Client: How does a nanobody hold a site where oily side chains sit right beside charged ones? My target is a DUF6566 domain-containing protein from Burkholderiaceae.

The target sequence is: MKTIRYRGYDIQPDCPYFDDIRRWGVRCLIRRSGHDGPQPEPATSQEFFGTEQEAIAAGIECARAMIDGHLDRGTGALVNLERF

The starting nanobody is: QVQLVESGGGLVQTGDSLRLSCAASGRTISDYTMGWFRQAPGKERELVAAIYRDGGFIYYADFAKGRFTISRDNAKNMLYLRMSSLKPEDTAVYYCAASRGNLPRSSFSNKVYWGQGTQVTVSS

The predicted pose of the binder on its target:
Amino acid sequence: MKTIRYRGYDIQPDCPYFDDIRRWGVRCLIRRSGHDGPQPEPATSQEFFGTEQEAIAAGIECARAMIDGHLDRGTGALVNLERF
Amino acid sequence: QVQLVESGGGLVQTGDSLRLSCAASGRTISDYTMGWFRQAPGKERELVAAIYRDGGFIYYADFAKGRFTISRDNAKNMLYLRMSSLKPEDTAVYYCAASRGNLPRSSFSNKVYWGQGTQVTVSS
């Protein structure tokens, strides 16, 4: 899955595969669009899925919710990205 | 080489809580995927819970969800398993495990380091 732009942020799926349990973990990396600086902020869930596509879809949902929380309510860790 | 020593097992009653500890030495546990396994008599060793090296993901087996909590303390180099609402079927030897990869599948070459085990017995 390629990087997705959402509300001025880039969402990059980064779902790891855990071969011991044969499941995909849920993680996306969030960056401000057009910036190469700081360490990205992760969006994660503690759910596991049997396919990469399911994990990616869940990760994008988590990332969108995190971006919405930041922009609409000023909450969450994405404030770390605004200093650059 | 990481070395692992479990403690905190014992005889408890149905419904009790118990905290298992795993003291690690030789290496920092933050560099490892860490987990708890259990083995009841006549059964194969089974994964209870894991904290994965990559991203700090935490997995629970279905029987553990809602009752058991895995955690670690990097400053003390300790892994924990808090078990609540214990049942007789939780009776087993519990093992602490560490791997630089994921925890064991027989077809993978990553070395897994095991503790000696600690007995948990849950009476009716």

Consultant: It has to cover the nonpolar surface without stranding charges away from water. Every structure and outcome here is computed, and none is measured. Numbering runs sequentially along each chain, without an antibody scheme.

In CDR2, the binder's F57 lies against target P16, F18, G25, V26, R27 and F48. Its Y59 covers I21 and F48, Y52 hydrogen-bonds to D20, and D54 forms a salt bridge with R27. In CDR3, N102 hydrogen-bonds to target D19.

Client: Is the D54M and Y59K variant worth pursuing?

Consultant: No, predicted binding is far worse, and no reliable pose emerges. It gives up both the salt bridge to target R27 and the ring over I21 and F48, so neither change can be blamed alone.

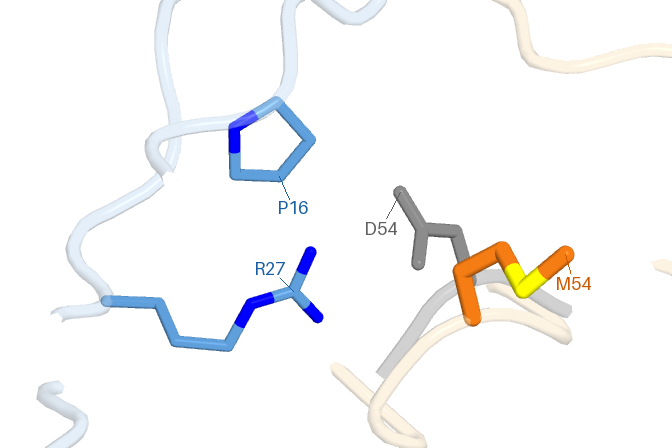
D54M overlaid on the earlier pose near P16 and R27, with the old side chain gray, the new one orange and target residues blue. These views use one predicted model apiece and draw its polar contacts as dashes; only those that persist from model to model count as bonds in the text.

Client: Is Y59M with N102F predicted to strengthen or weaken binding?

Consultant: To weaken it greatly, leaving no convincing pose. Methionine lacks tyrosine's flat face, and phenylalanine cannot make asparagine's hydrogen bond to target D19. Either could matter.

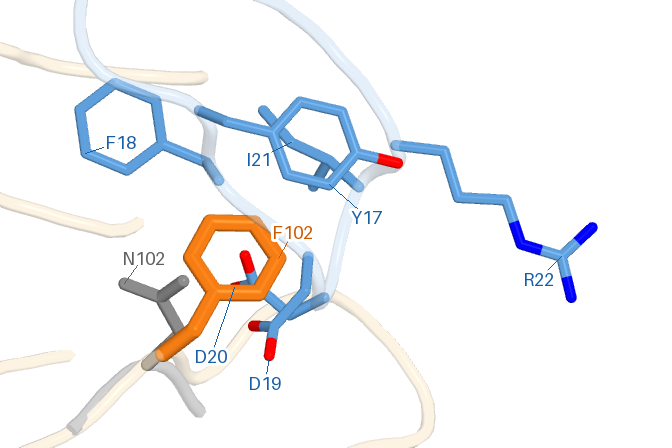
N102F overlaid on the earlier pose near target F18, D19 and D20.

Client: Would you keep or drop G55Y with L103F?

Consultant: Keep it; predicted binding improves, making this the baseline. Glycine only grazes target R27, whereas tyrosine rests against P16 and R27. In CDR3, leucine's faint contact with target D20 becomes a hydrogen bond from the F103 backbone. The gain comes despite D54 and F57 losing their contacts with R27, and the credit belongs to the pair.

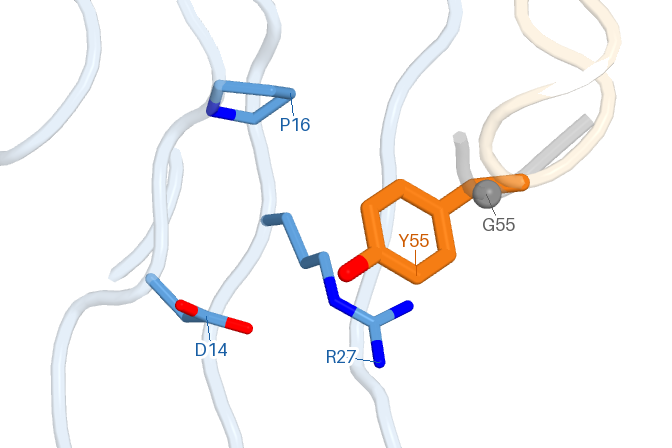
G55Y beside target D14, P16 and R27.

Client: How does F57S with Y59E fare against the baseline?

Consultant: Far worse in the prediction, with no trustworthy pose. Both rings touching target F48 give way to polar groups, which probably suit that nonpolar patch poorly.

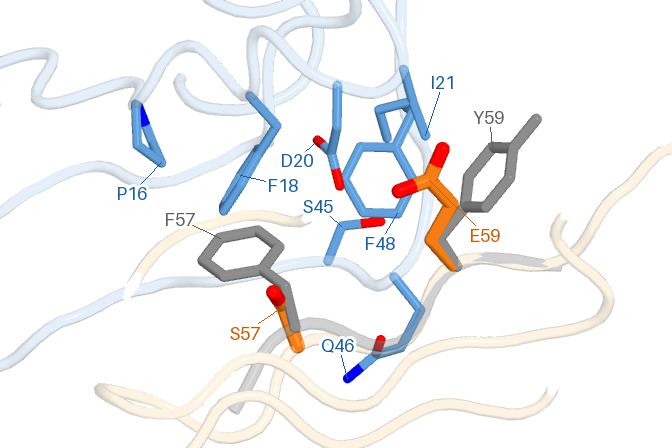
F57S and Y59E overlaid on the earlier pose near target F18, I21 and F48.

Client: Is Y55L worth pursuing?

Consultant: No, it is predicted to bind worse. Leucine still touches target R27 but loses P16, suggesting that the longer, flatter ring spans them better.

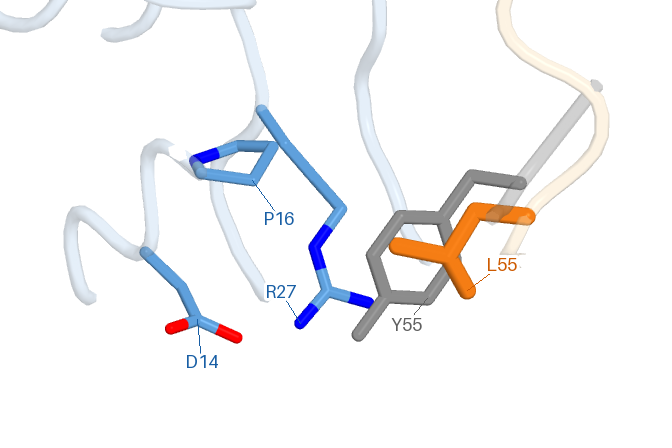
Y55L beside target D14, P16 and R27.

Client: Does D54L strengthen or weaken binding?

Consultant: It is predicted to strengthen it, and joins the baseline. The aspartate, already without its salt bridge, only brushes target F18. Leucine settles against P16 and F18, while the binder's Y55 lets go of P16. A nonpolar side chain plausibly suits those rings better than an unpaired charge.

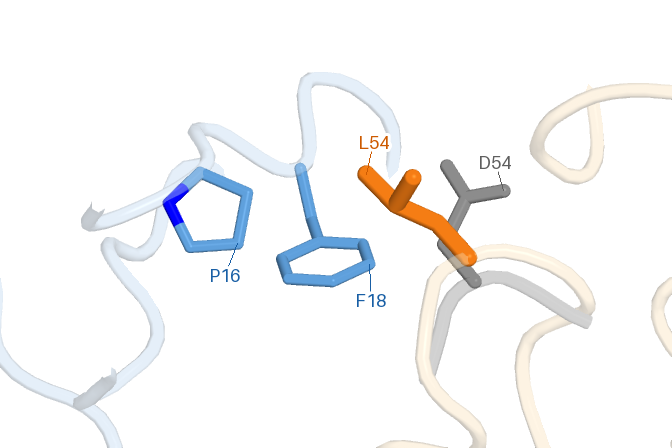
D54L beside target P16 and F18.

Client: Would you keep or drop R105G?

Consultant: Either way; predicted binding hardly shifts, so the baseline retains arginine. It touches target D20 but sits near the like charge of R22, while glycine makes no lasting contact. Those effects may cancel, or both may be small.

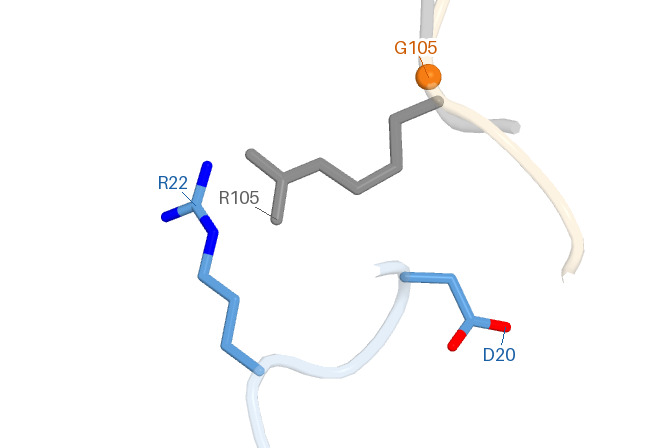
R105G near target D20 and R22.

Client: How does Y52R with F57P compare?

Consultant: It is predicted to fare far worse, and no dependable pose is found. The binder loses Y52's hydrogen bond to target D20 and its contacts with F18 and I21, along with F57's broad footprint. Proline may also distort CDR2, but these effects cannot be separated.

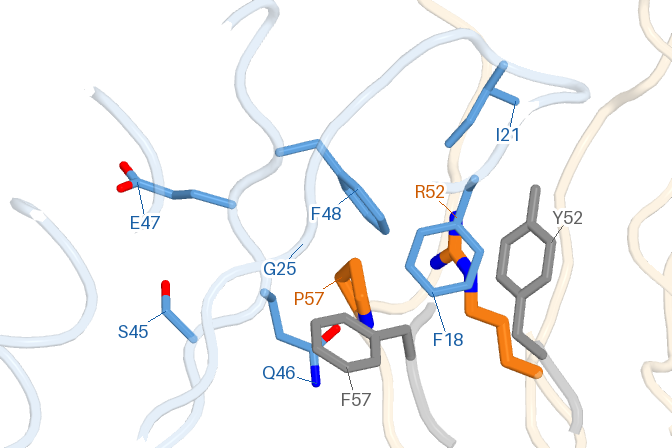
Y52R and F57P overlaid on the earlier pose near target F18, I21 and F48.

Client: Is P104S worth pursuing?

Consultant: Yes, modelled binding is better, and it enters the baseline. Proline has no stable target contact, and serine only skims D19 and D20. However, the binder's F103 now rests against D20, and its R105 is no longer near target R22. Removing proline's constraint may let CDR3 settle more comfortably.

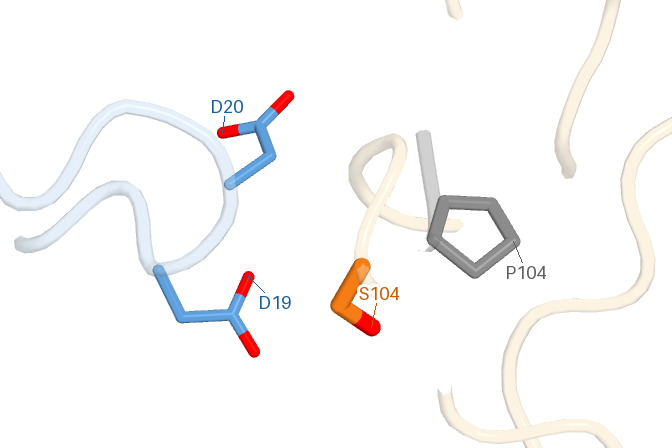
P104S near target D19 and D20.

Client: Is Y59R expected to strengthen or weaken binding?

Consultant: To weaken it, so the baseline stands. Arginine keeps target I21 and gains a salt bridge with D20, but leaves F48. The binder's Y52 picks up F48 and Y55 regains P16, while F103 loses both its hydrogen bond and its packing with D20. The new charge pair apparently fails to repay those losses.

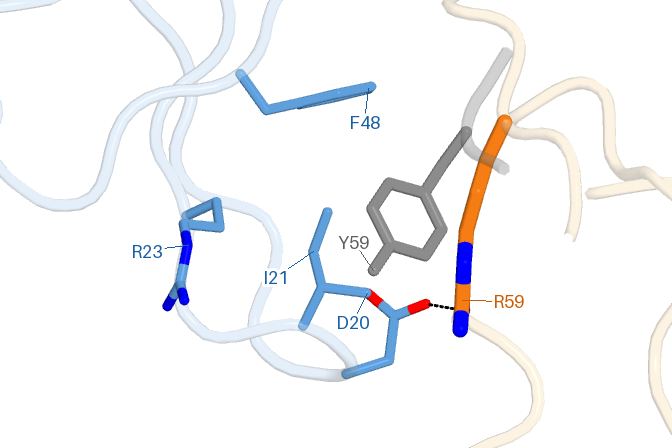
Y59R among target D20, I21, R23 and F48.

Client: Would you keep or drop Y59T?

Consultant: Drop it; predicted binding suffers. Threonine keeps target F48 but loses I21, and the binder's F103 no longer nestles against D20. Threonine seems too short to cover both nonpolar residues.

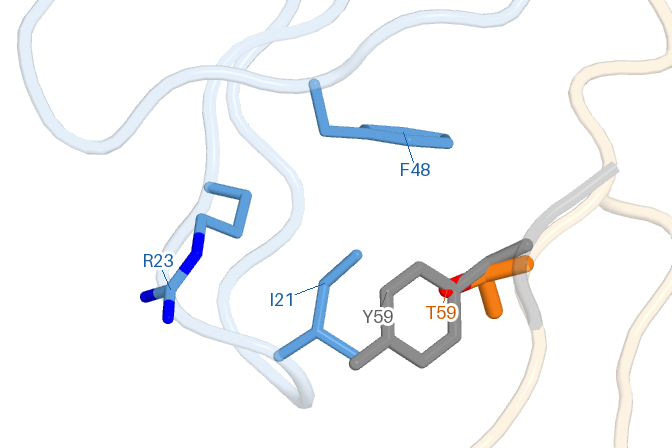
Y59T near target I21, R23 and F48.

Client: How does F57L fare against the baseline?

Consultant: Far worse, by prediction. Leucine retains target F18 and F48 but loses P16, G25 and V26, although the binder's Y55 recovers P16. Being hydrophobic is apparently insufficient here without the ring's breadth.

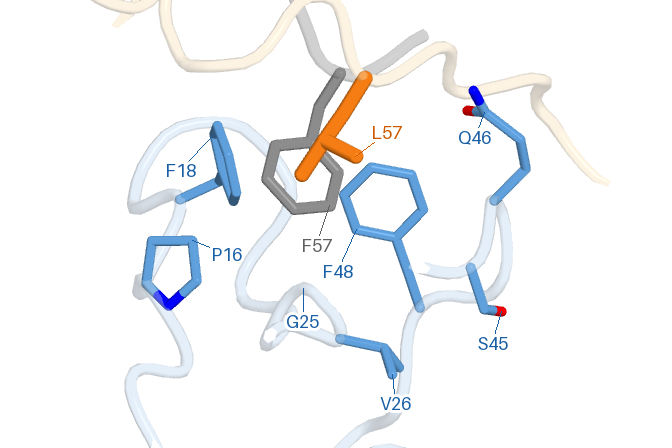
F57L among target P16, F18, G25, V26 and F48.

Client: Is N102Q worth pursuing?

Consultant: Not for binding, which is predicted to stay about the same, so asparagine remains. Both amides lie against target F18 and D20. Glutamine hydrogen-bonds to the backbone of Y17 and D19 in place of asparagine's bond to D19, seemingly an even trade.

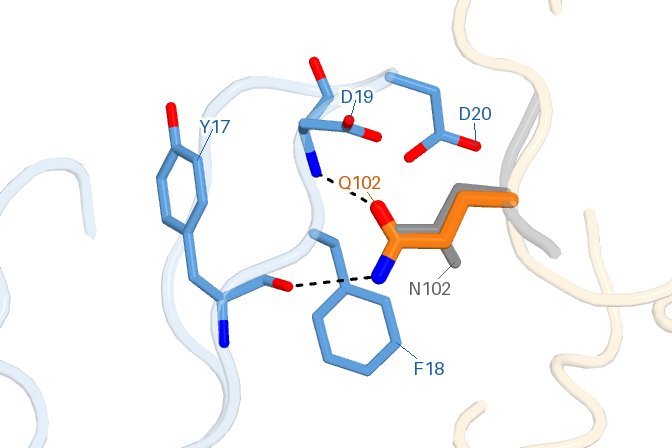
N102Q beside target Y17, F18, D19 and D20.

Client: Does Y55R with F103M strengthen or weaken binding?

Consultant: It is predicted to weaken it severely, with no credible pose. Arginine brings a like charge toward target R27, and methionine replaces the ring beside D20. Repulsion is plausible, but this variant does not isolate it.

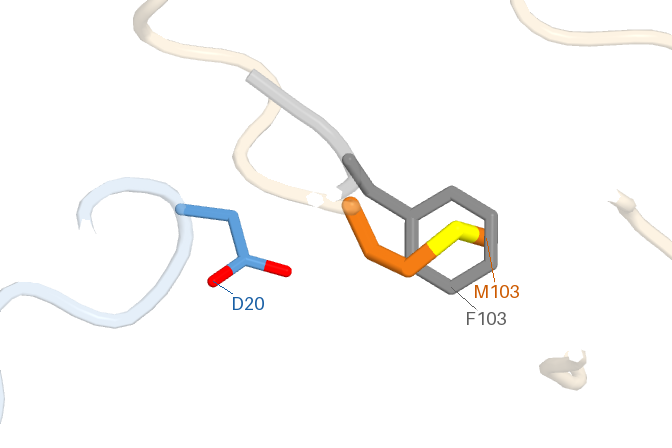
F103M overlaid on the earlier pose beside target D20.

Client: Would you keep or drop Y55D?

Consultant: Drop it; predicted binding falls sharply and the pose becomes uncertain. Aspartate might seem a natural partner for target R27, but tyrosine's ring lying against that arginine appears to matter more than an opposite charge.

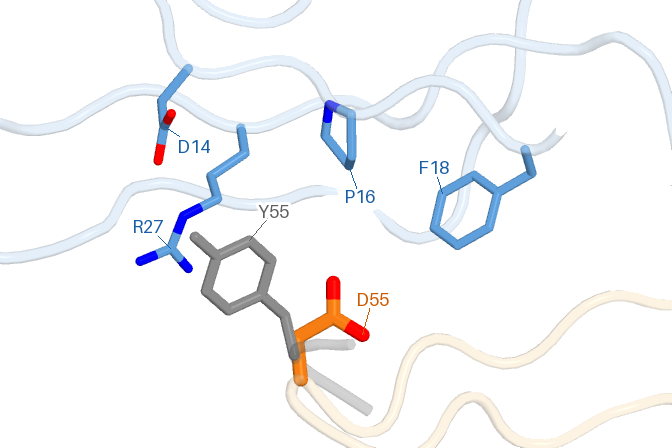
Y55D overlaid on the earlier pose near target D14, P16, F18 and R27.

Client: How does Y59E alone compare with the baseline?

Consultant: Far worse in the prediction, again without a reliable pose. It removes the ring from target I21 and F48 and probably brings negative charge near D20. On this baseline, glutamate does that damage even with the binder's F57 intact.

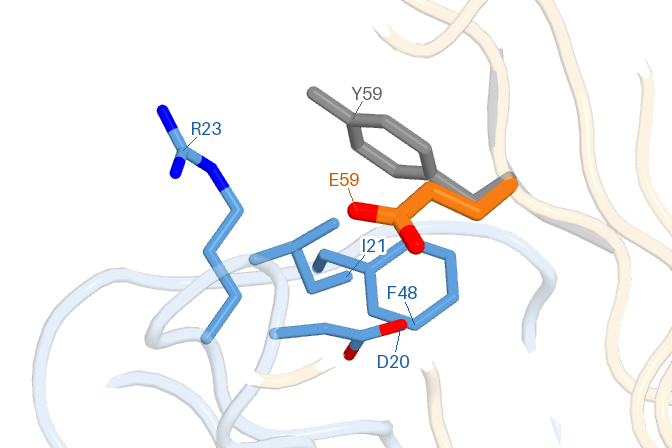
Y59E overlaid on the earlier pose near target D20, I21, R23 and F48.

Client: Which design comes out best overall?

Consultant: The one carrying D54L, G55Y, L103F and P104S. It is predicted to bind far better than the start, with a confidently modelled interface.

Its sequence is: QVQLVESGGGLVQTGDSLRLSCAASGRTISDYTMGWFRQAPGKERELVAAIYRLYGFIYYADFAKGRFTISRDNAKNMLYLRMSSLKPEDTAVYYCAASRGNFSRSSFSNKVYWGQGTQVTVSS

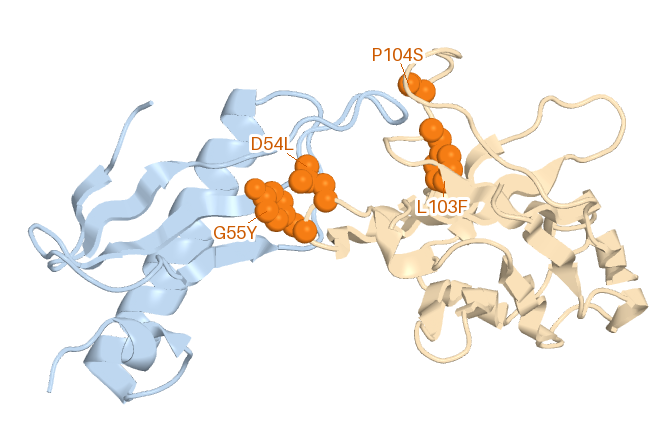
The final complex, with the target pale blue, the binder pale orange and side chains that differ from the start as orange spheres.

Client: So what does this target want from a binder?

Consultant: The predictions favor broad nonpolar coverage from CDR2: F57 across target P16, F18, G25, V26 and F48, Y59 over I21 and F48, L54 against P16 and F18, and Y55 along R27.

Hydrogen bonds accompany that packing, from the binder's Y52 and F103 backbone to target D20, from its I58 backbone to Q46, and from N102 to D19. Y52 and F103 are never changed alone, so the need for their rings is less certain. In CDR3, serine is favored over proline at 104, either amide serves at 102, and arginine at 105 appears dispensable.

The predictions disfavor smaller side chains in place of the rings at 55, 57 and 59. They also disfavor charges at 55 and 59, even where a salt bridge looks within reach.